# Tuning a nanobody against a head-tail adaptor protein

Our target is a head-tail adaptor protein from Bacillota.

Target sequence: MLEVAHLFKPSTLIFNTIIHIQNRKQTIVNGAPDIDYVDADPALDYCNWKGRGGTESIQAGSLIVYDTAELTMWYRPDISERDRVLLNDDPSKVYEIINIENVEMRNQYMILKVQRVVNA

Starting nanobody, numbered sequentially along the chain: QVQLVESGGGLVQAGGSLRLSCAASGRTFSIIIVGWFRQAPGKEREFVAAIFWLAGRTYYADSVKGRFTISRDNAKNTVYLQMNSLKPEDTAVYYCAAAEKARGEFLEEYFDYWGQGTQVTVSS

Every structure and every effect on binding here comes from computation, with no experiment behind it.

## Around the target's Y46 and W74

We begin with F52→Y and E100→R in the nanobody. F52, in CDR2, rests against the target's Y46 and W74, while E100, in CDR3, hydrogen-bonds through its backbone to the target's N16. Computed binding is essentially unchanged, so we keep the starting design. Y52 retains only Y46. The bond to N16 survives the charge reversal, as a backbone bond can.

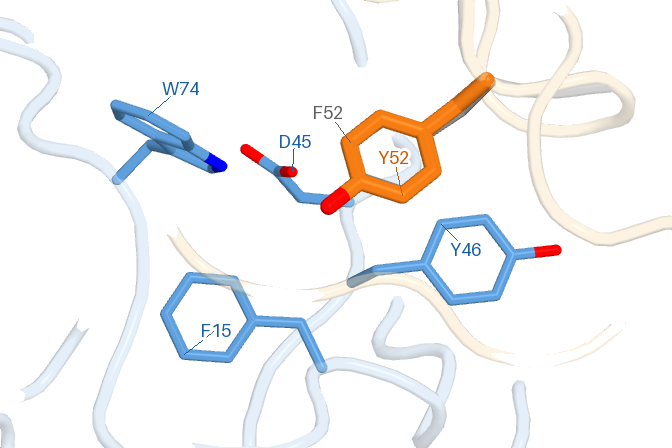
F52→Y near target Y46 and W74, with the old side chain gray, the new one orange and target residues blue. Here and below, any dashes link polar atoms that lie close in one sampled model; a bond that most other predictions lack is treated as absent in the text.

Next come G104→L and F106→V in CDR3. The glycine's backbone bonds to target W74 and Y109, and the phenylalanine lies against W74. This mutant is predicted to bind worse. L104 touches target F15 and Y109 but gives up the hydrogen bond to Y109. V106 still reaches W74, though perhaps less effectively than a ring.

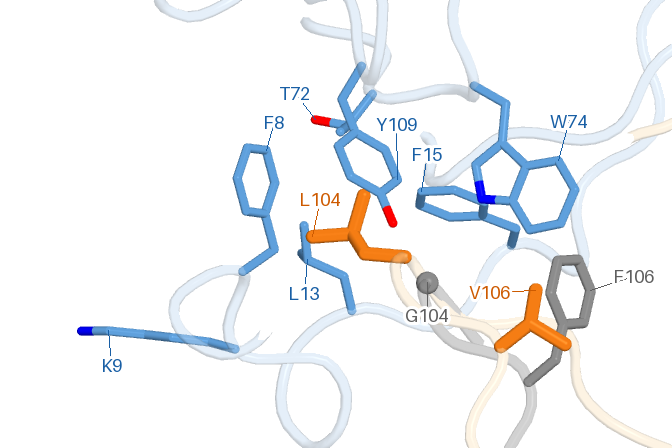
G104→L and F106→V, with target F15, W74 and Y109.

Now take A55→Q and E105→L. The alanine sits against target L44, D45 and Y46, and the glutamate against target S11. The modelled interaction gets weaker. Q55 hydrogen-bonds to D45 but leaves L44, and although L105 keeps S11, the nanobody's F106 loses target W74. The new bond apparently cannot repay the lost packing.

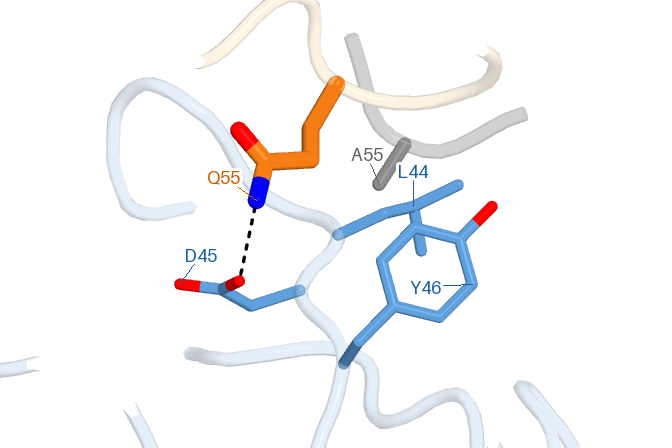
A55→Q beside target L44, D45 and Y46.

## CDR2 and the target's D45

A55→Y comes paired with R57→L. The alanine adjoins target L44 through Y46. The arginine forms a salt bridge with target D45, bonds to the backbone of W74 and Y75, and lies against W74 and the like-charged R76. Computed binding goes down. Both new side chains touch target L44 and Y46, but leucine can make none of arginine's polar links, which probably matters.

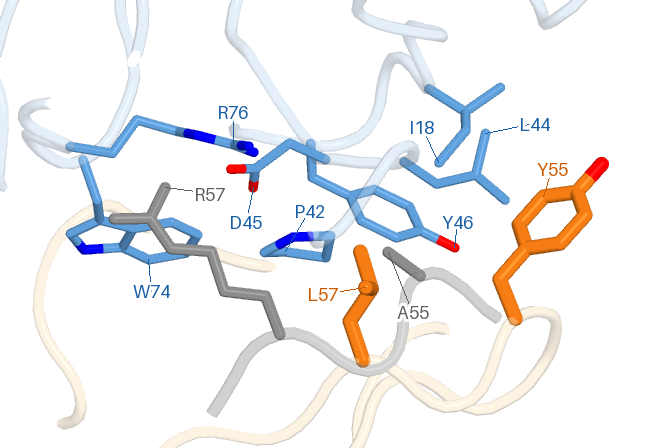
A55→Y and R57→L, with target L44, D45, Y46 and W74.

What about R57→Y with R103→Y? R57 supplies that salt bridge, whereas R103, in CDR3, only grazes the target around S11, I14 and W74. The mutant is predicted to bind much worse. It has no reliable placement on the target, so we cannot read its contacts, but losing the charge opposite D45 is a plausible cause.

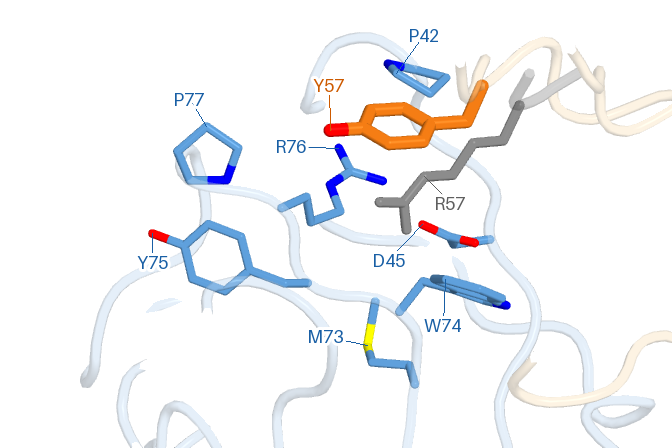
R57→Y among target D45, W74, Y75 and R76.

The next mutant combines R103→I, at that loosely engaged position, with F106→M, replacing a ring that lies on target W74. The modelled interaction weakens. I103 meets target T12, M106 stays on W74, and the nanobody's G104 gains backbone bonds to target S11 and L13. These contacts don't explain the decline, though flexible methionine may suit tryptophan less well.

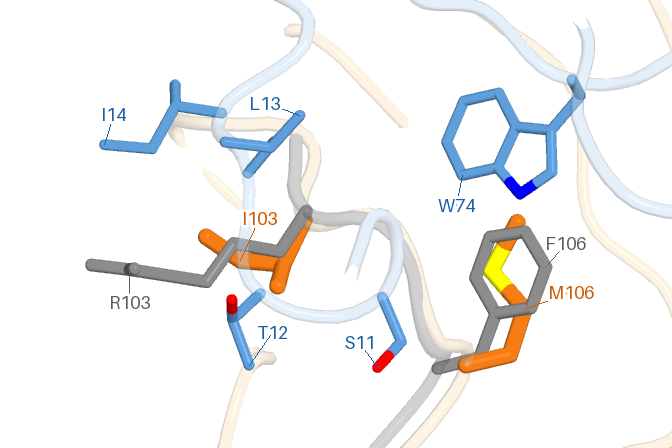
R103→I and F106→M, with target T12, I14 and W74.

Consider L54→G with R57→E. The leucine brushes target I18, L44 and Y46, and the arginine pairs with target D45. Computed binding drops sharply, and the complex becomes too uncertain to interpret. Glutamate would probably repel D45, while glycine may loosen the loop.

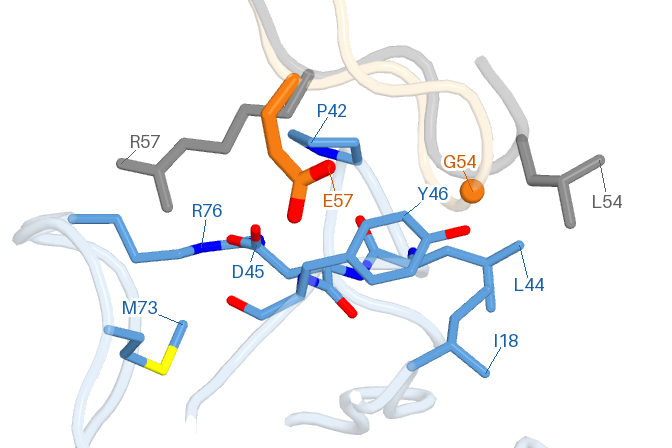
L54→G and R57→E, laid onto the earlier design's pose, near target L44, D45 and R76.

## The target's T12, I14 and I18

Here F52→Y returns, alongside R103→F. F52 contacts target Y46 and W74, and R103 skims the target's stretch from S11 to F15. Computed binding goes up, and this becomes the best design so far. Y52 hydrogen-bonds to W74, F103 settles against target T12 and I14, and the nanobody's G104 gains a backbone bond to S11. A ring plausibly suits that partly nonpolar patch, but neither mutation is tested alone.

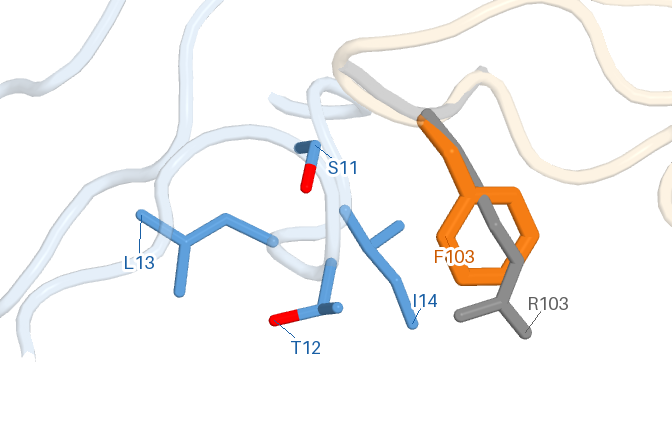
R103→F beside target S11, T12, L13 and I14.

On that background we make L54→K and Y59→L, both in CDR2. L54 now leans on target I18, and Y59 on target W74. This mutant is predicted to bind better, so both mutations carry forward. K54 hardly meets the target, L59 keeps W74, and the nanobody's R57 loses its links to W74. The contacts offer no clear reason for the gain.

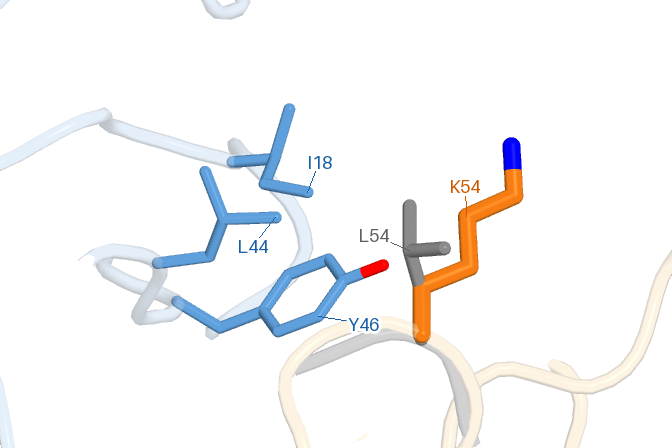
L54→K near target I18, L44 and Y46.

## CDR1 and the CDR3 backbone

Next are I32→Y and G104→Q. I32, in CDR1, touches target Y46, while G104's backbone now bonds to target S11, L13 and Y109. The modelled interaction gets much weaker. Y32 adds target N16, and Q104 presses against L13, F15 and Y109, but its hydrogen bonds to S11 and Y109 are gone. A side chain here may push the backbone away from its partners.

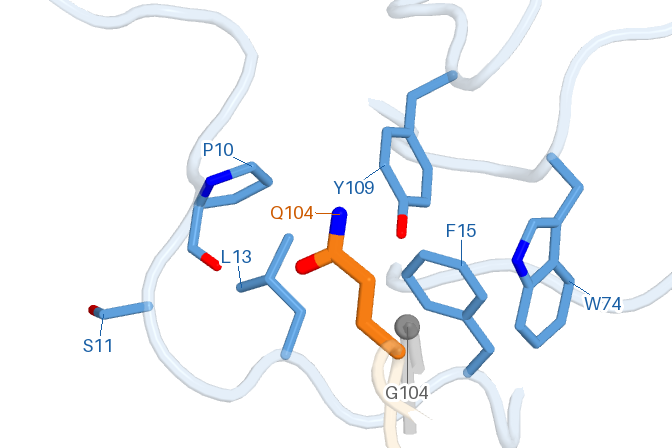
G104→Q among target S11, L13, F15 and Y109.

Now I32→K joins F106→M, changing residues that rest on target Y46 and W74, respectively. Computed binding falls. K32 reaches both N16 and Y46 on the target, but M106 scarcely contacts W74, and the nanobody's G104 loses its bond to target S11. This again suggests that a ring serves position 106 better, although the lysine may contribute.

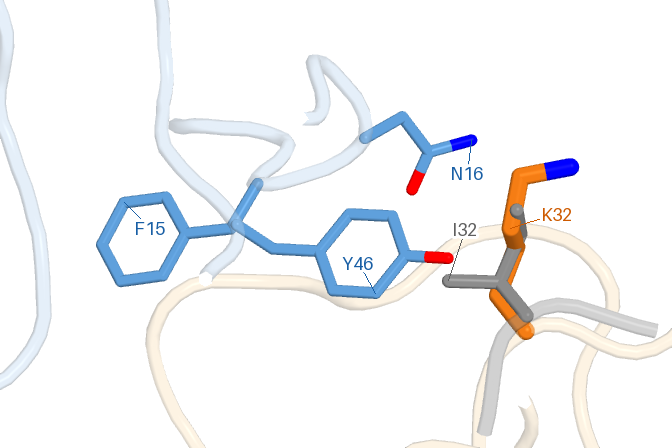
I32→K beside target F15, N16 and Y46.

R57→D and G104→S alter the salt bridge to target D45 and the glycine bonded to target S11, L13 and Y109. The prediction is for far worse binding, with no dependable arrangement of the two proteins. Aspartate would face another acid, and even serine may restrict a backbone that needs glycine's freedom.

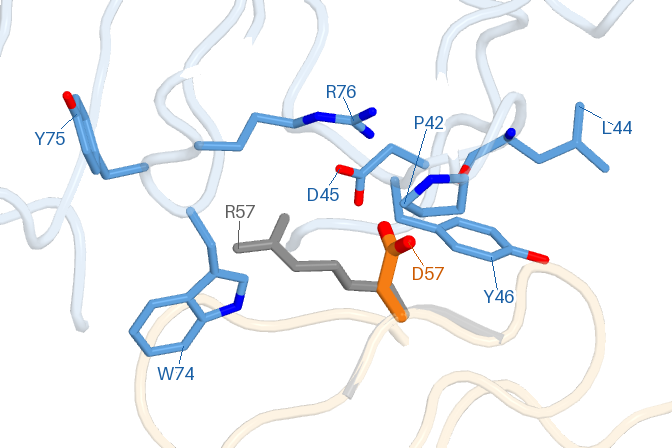
R57→D, laid onto the earlier design's pose, with target D45, Y75 and R76.

With A55→W and G104→W, we replace the alanine against target L44 and Y46 and that same hydrogen-bonded glycine. Computed binding goes down steeply, and the model cannot place the nanobody with confidence. Crowding at either site is a reasonable guess.

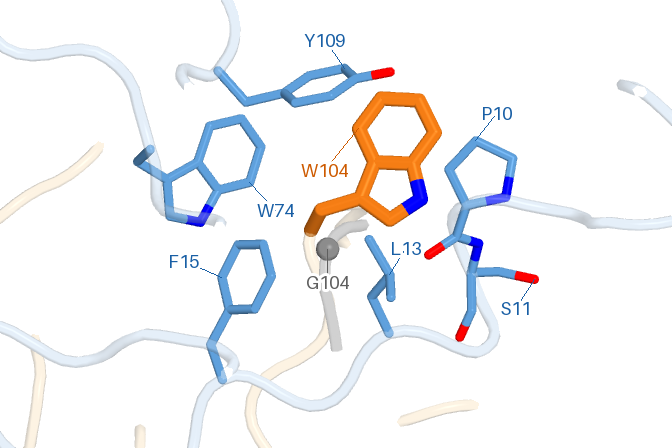
G104→W among target S11, F15, W74 and Y109.

Staying in CDR3, we try A102→L and G104→M. A102's backbone bonds to target F15 and N16, close to the glycine's links with S11, L13 and Y109. The modelled interaction is far weaker, and its geometry is unresolved. Larger side chains may keep this loop from lying close enough for backbone pairing.

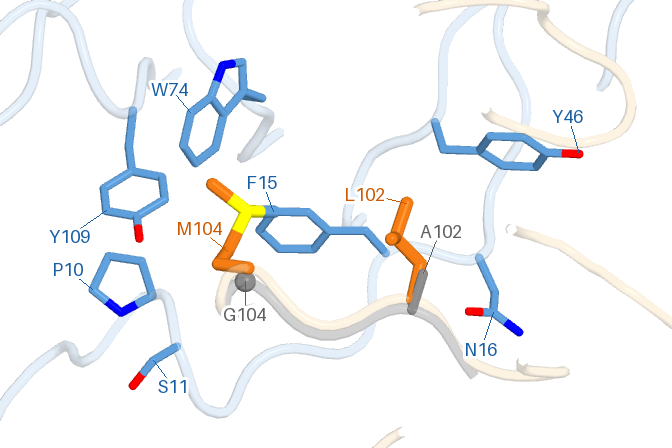
A102→L and G104→M, with target F15, N16 and Y109.

## Along the target's aromatic surface

Take Y52→R with E105→R. The tyrosine contacts target Y46 and W74, hydrogen-bonding to the latter, and the glutamate touches target S11. This mutant is predicted to bind much worse, and no trustworthy complex emerges. Arginine may be a poor substitute between those aromatic rings, though we cannot separate that from the charge reversal at 105.

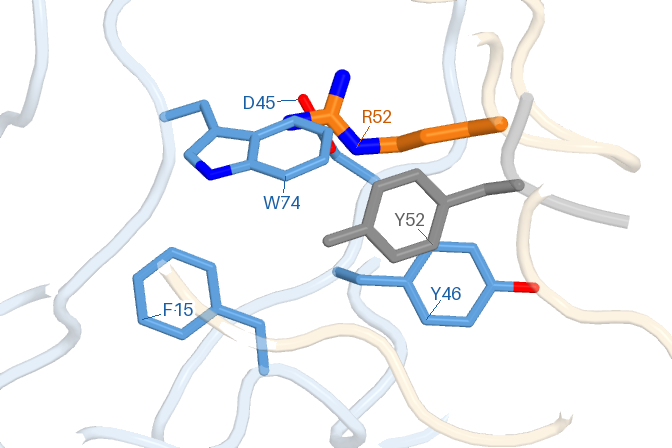
Y52→R near target F15, Y46 and W74.

K101→T accompanies G104→L in the next mutant. K101 lies along target I14, and G104 makes its backbone bonds to target S11, L13 and Y109. Computed binding falls a long way. T101 keeps I14, and L104 touches target P10, S11, F15, W74 and Y109, yet the glycine's hydrogen bonds all disappear. Added nonpolar contact seems a poor trade for them.

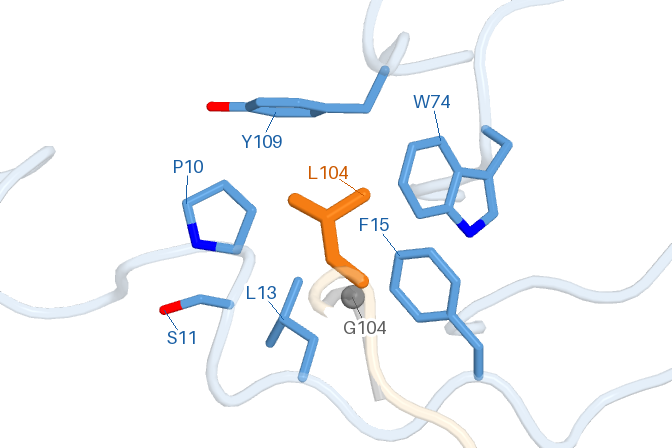
G104→L among target P10, S11, F15, W74 and Y109.

Then we combine A55→W, next to target L44 and Y46, with E100→N, whose original residue bonds through its backbone to target N16. The modelled interaction weakens greatly. W55 spreads over target I18, L44, D45 and Y46 and bonds to L44's backbone, while N100 has no persistent contact. The tryptophan may shift the nanobody, or losing the N16 bond may be the greater cost.

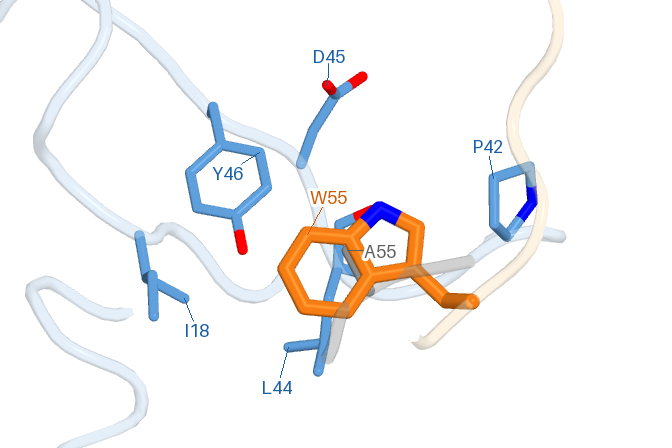
A55→W with target I18, L44, D45 and Y46.

Now consider F29→D and L59→F. F29, in CDR1, has no stable contact with the target, and L59 touches target W74. The mutant is predicted to bind better, and we keep both mutations. D29 remains uninvolved, while F59 lies against W74. The nanobody's R57 regains its links to W74, although Y52 loses its own. Aromatic packing may help, but an indirect effect of D29 is also possible.

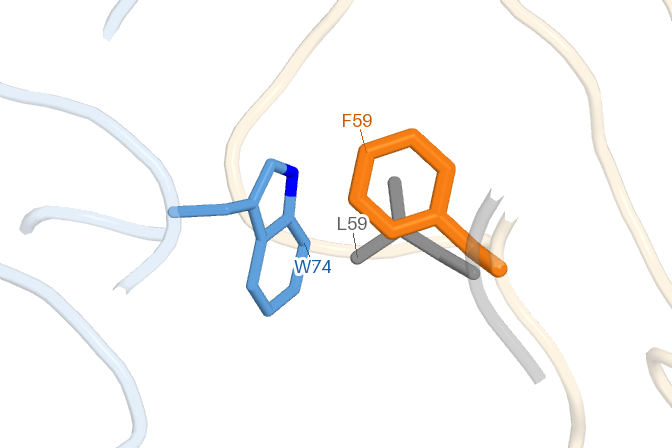
L59→F beside target W74.

## What this target wants

That mutant is the best overall, with a confidently modelled interface and far stronger predicted binding than the start. It carries F29→D, F52→Y, L54→K, Y59→F and R103→F.

Final nanobody: QVQLVESGGGLVQAGGSLRLSCAASGRTDSIIIVGWFRQAPGKEREFVAAIYWKAGRTFYADSVKGRFTISRDNAKNTVYLQMNSLKPEDTAVYYCAAAEKAFGEFLEEYFDYWGQGTQVTVSS

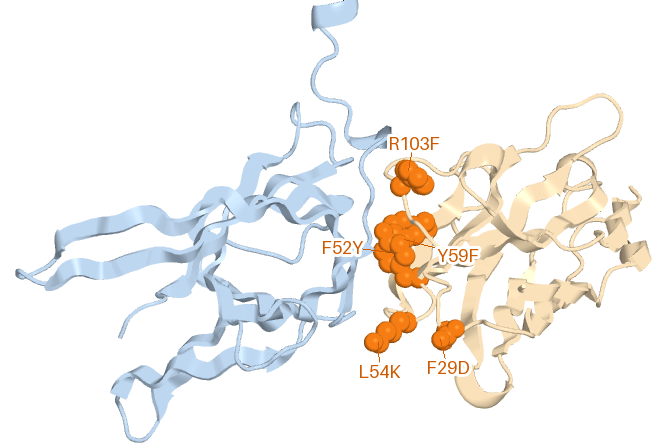
The whole final complex, with the target pale blue, the nanobody pale orange and side chains that differ from the start as orange spheres.

Because the mutations come in pairs, each preference is an inference. In CDR2, the predictions favor arginine at 57, pairing with target D45 and bonding to the backbone of W74 and Y75, and a small alanine at 55 against target L44 and Y46. In CDR3, they favor A102 and G104, whose backbones bond to target S11, F15, N16 and Y109.

Around these anchors, they favor mostly aromatic packing: the nanobody's I32 and Y52 on target Y46, F59 and F106 on target W74, and F103 on target T12 and I14. They argue against neutral or acidic replacements at 57, bulk at 55, any side chain at 104 and loss of the ring at 106. Extra contact is not enough when it costs the interface its hydrogen bonds.